A helical minibinder against a BlaI/MecI/CopY family regulator

The starting design was a 78-residue minibinder that lay with its first helix across a BlaI/MecI/CopY family transcriptional regulator from Gemmatimonadota. Every structure and outcome described here was a computed prediction, not a laboratory measurement.

Target sequence: MGDAVRLSADGLAKVLGDLEARLLTAVWQFDEPVTARTVHEMVIVEHEVALLTVVTVLNKLVEKQILTRRKLHGLLHYEAAMAPGDFHDFVSRRMVEGVIDFAPERLAACFVDVLAERDPAQLDRLARLVDEARRRRG

Starting binder sequence: SSPAEIRKEIRELMDQIADEFEENAGKGDFAGLRELARRLAEKAEVFDPELHRLAKEVAENADDEAKAEEILERLLKV

Along that helix, Asp15 formed a salt bridge with target Arg37, and Arg11 rested against the same arginine despite their like charges. Gln16 touched target Leu75, Asp19 hydrogen-bonded to the backbone of target Leu76, and Glu23 paired with target Arg69, all on the target's strands. Phe21 and Glu22 met a target helix bearing Leu52, Val55 and Thr56. The binder's own Leu76, on its fourth helix, also reached target Leu52. Each round made replacements in the best binder so far, called the parent.

The first round changed phenylalanine 21 to leucine, removing a ring that lay against target Leu52. The replacement reduced predicted binding, and the parent was kept. The variant could not be placed reliably on the target, but the smaller leucine may have covered Leu52 less well.

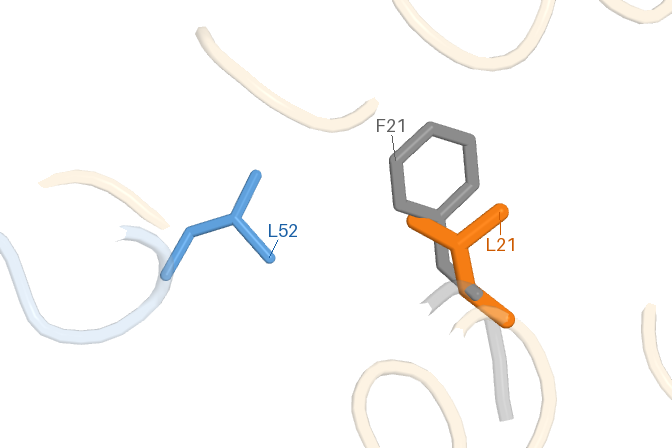
Phenylalanine 21 to leucine beside target Leu52, with the old side chain in gray, the new one in orange and the target in blue. In every panel, a dashed line is a polar contact in that particular model; the text goes by what most predictions agree on, which may be fewer bonds.

The second round combined aspartate 19 to phenylalanine with glutamate 22 to asparagine. Asp19 had bonded to the backbone of target Leu76, while Glu22 had lain across target Leu52, Val55 and Thr56, hydrogen-bonding to the threonine. In the prediction this looked like a step backward. No dependable pose emerged, and the pair alone could not show which replacement was responsible.

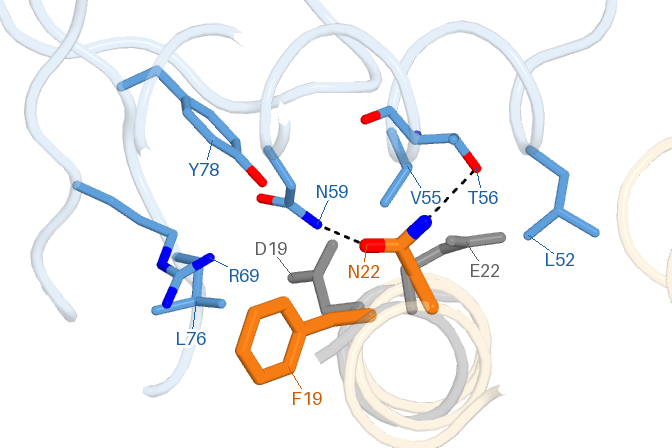
Aspartate 19 to phenylalanine and glutamate 22 to asparagine, near target Leu52, Val55, Thr56 and Leu76.

The third round took aspartate 19 to phenylalanine alone, again at the contact with target Leu76. Its computed effect on binding was unfavorable, and the binder's placement was uncertain. This replacement was therefore harmful by itself, probably because a phenyl ring cannot accept a backbone hydrogen bond as a carboxylate does.

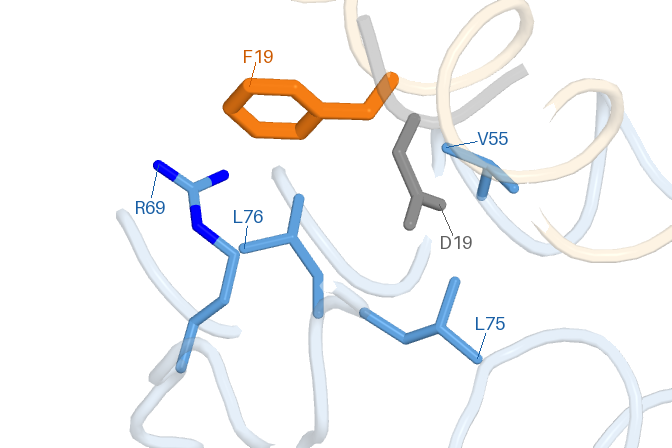
Aspartate 19 to phenylalanine, with target Val55, Arg69, Leu75 and Leu76.

The fourth round changed glutamine 16 to methionine, where the binder touched target Leu75. Against the parent, predicted binding came out far better, and the variant became the new parent. Met16 kept the Leu75 contact and also reached target Gly74 in the adjoining loop. A flexible, nonpolar side chain likely fitted this surface better than an amide, which is costly to withdraw from water.

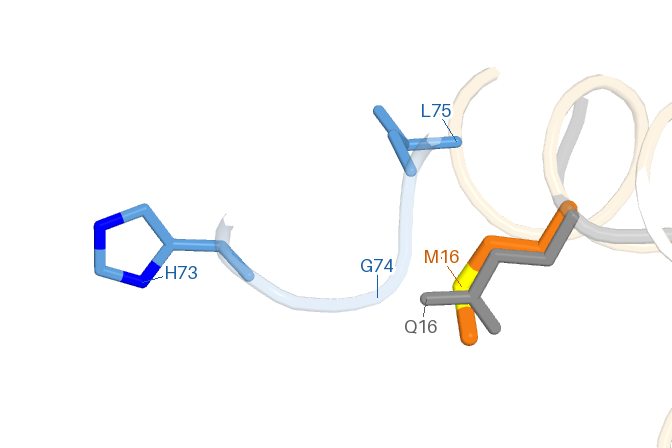
Glutamine 16 to methionine, with target His73, Gly74 and Leu75.

In the fifth round, aspartate 15 to valine replaced the salt-bridge partner of target Arg37. The change was predicted to weaken binding greatly and was set aside. No trustworthy arrangement of the complex resulted, though the missing negative charge was a plausible cause.

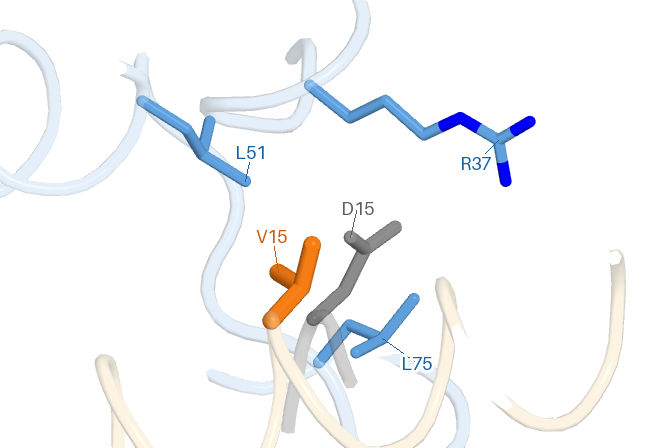
Aspartate 15 to valine, with target Arg37, Leu51 and Leu75.

The sixth round changed aspartate 19 to isoleucine, at the hydrogen bond to target Leu76. This left the modelled binder far less sticky toward the target, with no settled pose. Isoleucine is smaller than phenylalanine yet also fared poorly, which suggested that the loss of the polar group mattered, beyond any question of bulk.

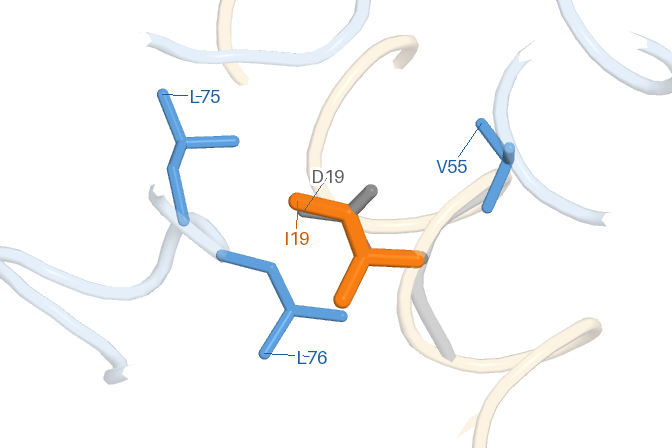
Aspartate 19 to isoleucine, laid onto the parent's pose beside target Val55, Leu75 and Leu76.

The seventh round paired alanine 18 to tryptophan with aspartate 19 to tryptophan. Ala18 had only grazed target Leu52 and Val55, next to the bond from Asp19 to target Leu76. Together the replacements sharply reduced predicted binding, and the complex was poorly defined. Crowding by the large rings, loss of the hydrogen bond, or both could have been responsible.

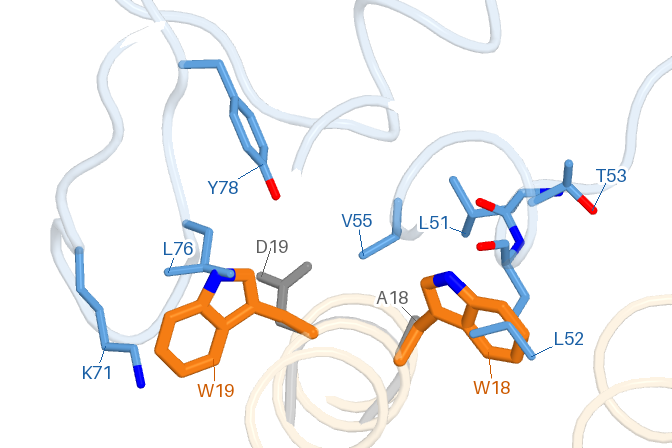
Alanine 18 to tryptophan and aspartate 19 to tryptophan, laid onto the parent's pose near target Leu52, Val55 and Leu76.

The eighth round changed methionine 16 to threonine, at the contact with target Gly74 and Leu75. As modelled, the variant looked like a long step backward. Its contacts could not be read with confidence, but a short, partly polar side chain was unlikely to span the surface that methionine had covered.

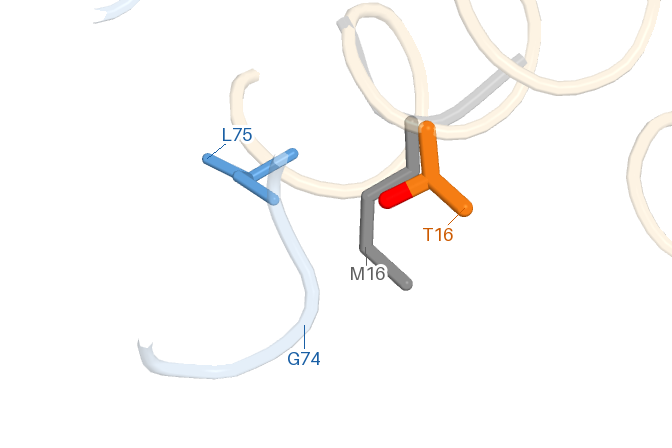
Methionine 16 to threonine, with target Gly74 and Leu75.

The ninth round tried methionine 16 to isoleucine against the same two target residues. The predicted effect was strongly unfavorable, with no reliable placement, and Met16 stayed. Nonpolar character alone was apparently not enough. Isoleucine and threonine both branch close to the backbone, whereas methionine and glutamine extend farther, so reach and shape probably counted.

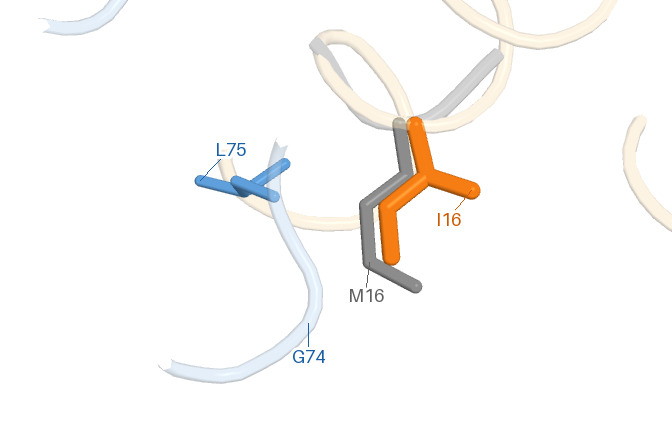
Methionine 16 to isoleucine, with target Gly74 and Leu75.

The tenth round changed aspartate 15 to threonine, opposite target Arg37. Computed binding was far worse than the parent's. Thr15 still touched Arg37 and also met target Leu75, but the salt bridge was gone. Binder Arg11 also lost contact with Arg37, and Met16 with target Gly74, suggesting that the charge pair had helped to seat this stretch of helix.

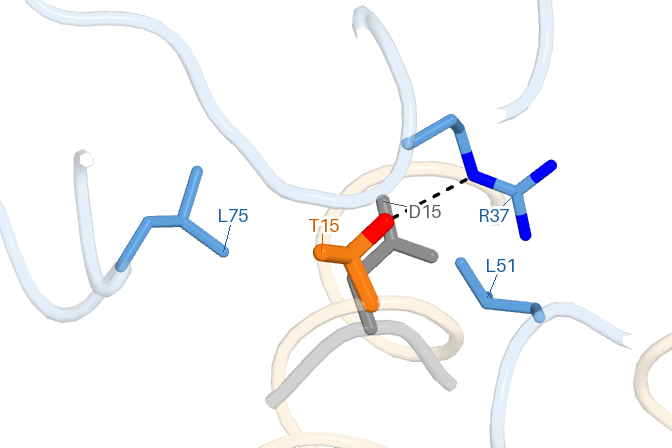
Aspartate 15 to threonine, with target Arg37, Leu51 and Leu75.

In the eleventh round, aspartate 15 to tyrosine exchanged the partner of target Arg37 for an aromatic residue. Binding was expected to be much weaker, and no clear pose was found. Aromatic rings can stack against arginine, but that possibility did not appear to make up for the carboxylate here.

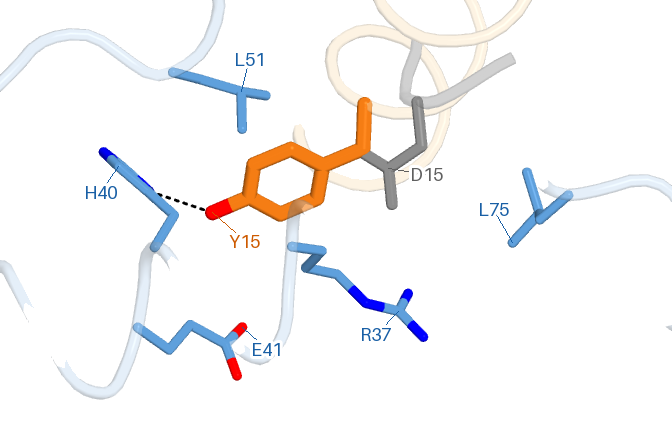
Aspartate 15 to tyrosine, with target Arg37, His40, Glu41, Leu51 and Leu75.

The twelfth round combined glutamate 12 to aspartate with leucine 76 to isoleucine in the binder. The glutamate had brushed target Leu75, and the leucine had rested on target Leu52. The pair rendered the binder far less adherent in the prediction, and its position was unresolved. Altered branching may have spoiled the fit against Leu52, although neither replacement was tested alone.

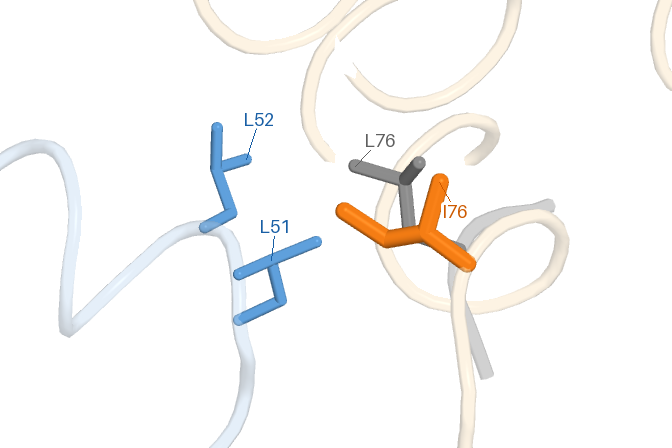
Binder leucine 76 to isoleucine, with target Leu51 and Leu52.

The thirteenth round made two replacements at residues touching target Arg37, arginine 11 to glutamate and aspartate 15 to valine. They greatly reduced predicted binding and gave no convincing pose. Valine at position 15 had already done poorly alone, and an acid at position 11 did not rescue it, even though it removed a like-charge pairing.

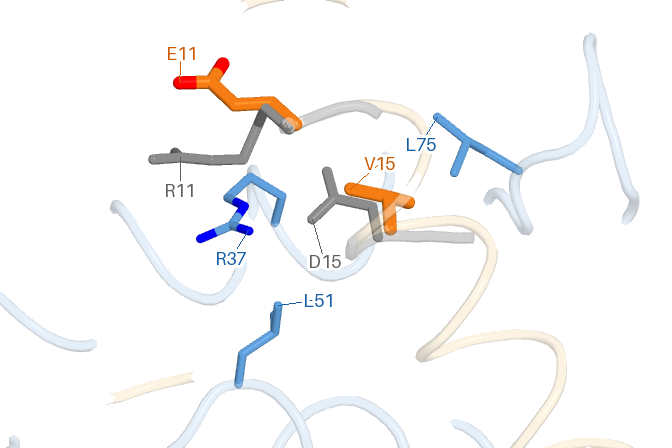
Arginine 11 to glutamate and aspartate 15 to valine, laid onto the parent's pose near target Arg37, Leu51 and Leu75.

The fourteenth round changed alanine 18 to methionine, where the binder lightly touched target Leu52 and Val55. The computed result looked like a major setback. With the pose uncertain, the cause could only be inferred, but there may have been room for little more than a methyl group. The earlier variant carrying tryptophan here was consistent with that reading.

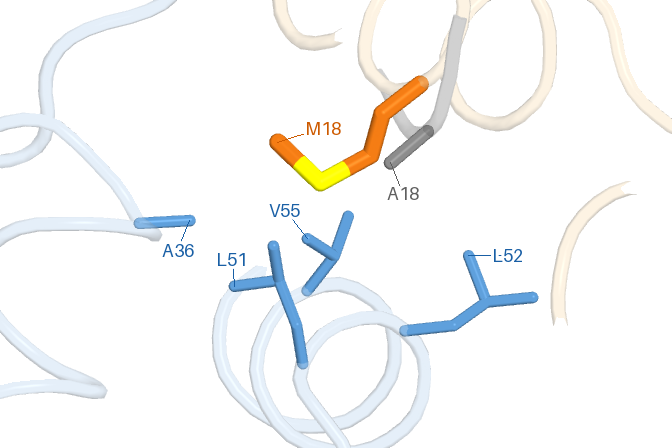
Alanine 18 to methionine, with target Ala36, Leu51, Leu52 and Val55.

The fifteenth round changed glutamate 22 to valine. The glutamate had contacted target Leu52, Val55 and Thr56 and hydrogen-bonded to Thr56. The predicted effect on binding was favorable, and Val22 was carried forward alongside Met16. Valine sat against Val55 and Thr56 without the hydrogen bond or the Leu52 contact, and a salt bridge that the parent had made between binder Glu23 and target Lys71 also disappeared. The contacts alone thus did not explain the gain. Possibly a compact nonpolar group was cheaper to bury on this patch than a charge.

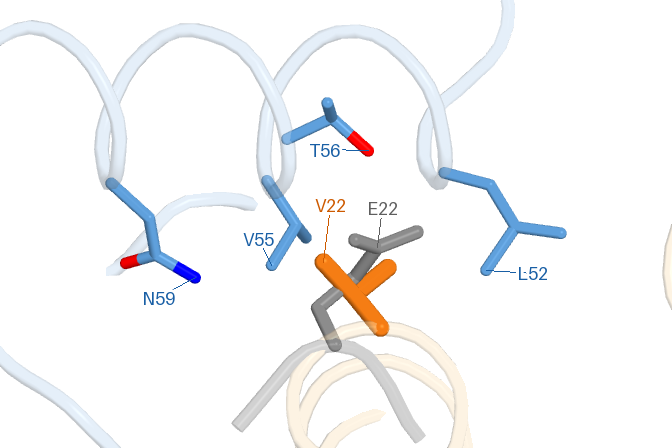
Glutamate 22 to valine, with target Leu52, Val55, Thr56 and Asn59.

The sixteenth round returned to the salt bridge with target Arg37, changing aspartate 15 to glutamine. Relative to the new parent, modelled binding was far worse. Gln15 hydrogen-bonded to the backbone of Arg37 and leaned on target Leu75, but these neutral contacts seemed a poor substitute for the charge pair. Every replacement tried here, large or small, polar or not, had removed that charge.

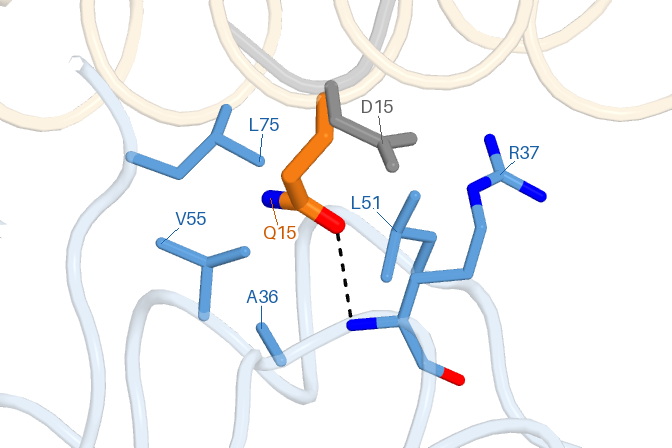
Aspartate 15 to glutamine, with target Ala36, Arg37, Leu51, Val55 and Leu75.

The seventeenth round combined glutamate 12 to aspartate with isoleucine 17 to methionine. Glu12 had only skimmed target Leu75, and Ile17 had made no consistent contact with the target. The pair was predicted to strengthen binding, and both entered the parent. Asp12 remained marginal and Met17 stayed off the interface, but binder Leu72 on the fourth helix now reached target Leu52. A small adjustment between the binder's helices could have accounted for this, though neither replacement could be credited separately.

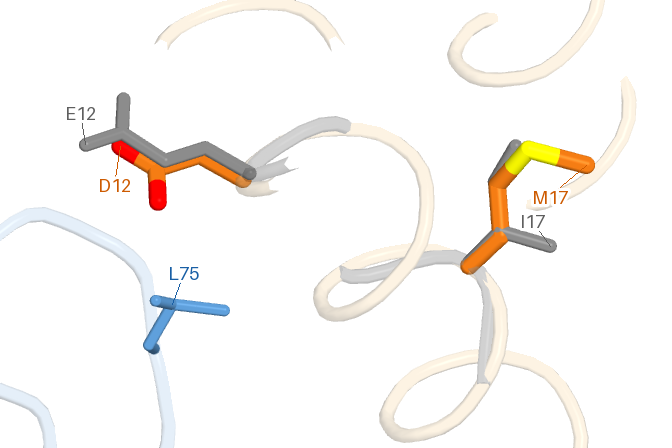
Glutamate 12 to aspartate and isoleucine 17 to methionine, with target Leu75.

The eighteenth round changed valine 22 to tyrosine, over target Val55 and Thr56. The modelled binder became much less sticky toward the target, and valine was retained. Tyr22 kept both contacts and added target Asn59, so touching more of the target did not help. The ring may have been too bulky to let the helices sit closely.

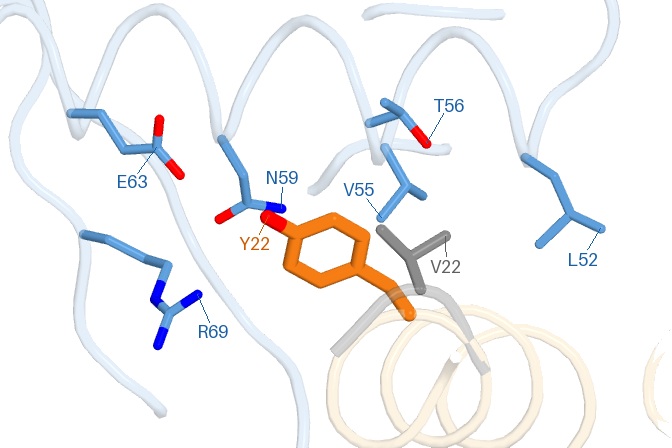
Valine 22 to tyrosine, near target Val55, Thr56 and Asn59.

The nineteenth round joined methionine 16 to isoleucine with valine 22 to tryptophan. Met16 had covered target Gly74 and Leu75, and Val22 had covered target Val55 and Thr56. The combination reduced predicted binding severely, and the parent stood. Ile16 touched only Leu75, while Trp22 kept valine's contacts and spread to target Asn59 and Arg69. The lost Gly74 contact fitted the idea that isoleucine lacked reach, and since that replacement had already been harmful alone, tryptophan's share was unclear.

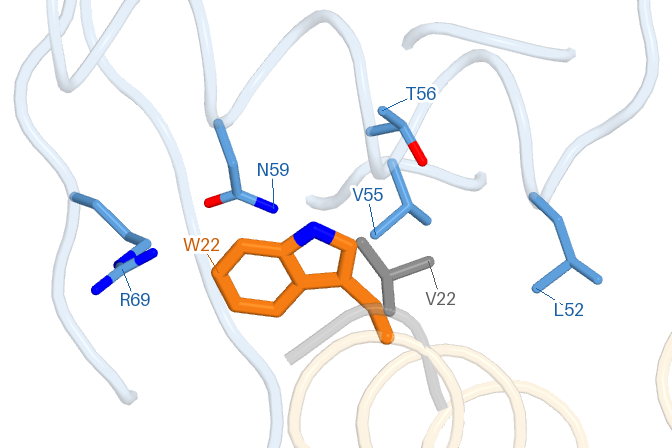
Valine 22 to tryptophan, with target Leu52, Val55, Thr56, Asn59 and Arg69.

The best design overall came from the seventeenth round. It carried glutamate 12 to aspartate, glutamine 16 to methionine, isoleucine 17 to methionine and glutamate 22 to valine. Its interface was modelled with confidence, and its predicted binding was far better than that of the starting design.

Final binder sequence: SSPAEIRKEIRDLMDMMADEFVENAGKGDFAGLRELARRLAEKAEVFDPELHRLAKEVAENADDEAKAEEILERLLKV

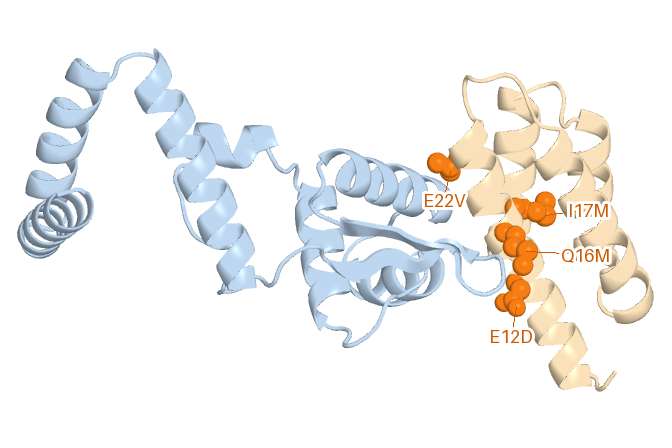
The whole final complex, with the target in pale blue, the binder in pale orange and the side chains that differ from the start as orange spheres.

Against this target, the predictions favored a helix combining polar anchors with closely sized nonpolar side chains. The anchors were Asp15, paired with target Arg37, and Asp19, bonded to the backbone of target Leu76. Binder Glu23 also paired with target Arg69, though it was never varied. Position 16 did best with a long, unbranched methionine over target Gly74 and Leu75, position 18 with a small alanine, and position 22 with a compact valine against target Val55 and Thr56. Target Leu52 was covered by the ring of binder Phe21, supported by Leu72, Glu73 and Leu76 of the binder's fourth helix, with that Leu76 also reaching target Leu51. The predictions disfavored neutral residues at binder position 15, hydrophobic ones at 19, short branched ones at 16, leucine at 21, added bulk at 18 and large aromatic rings at 22.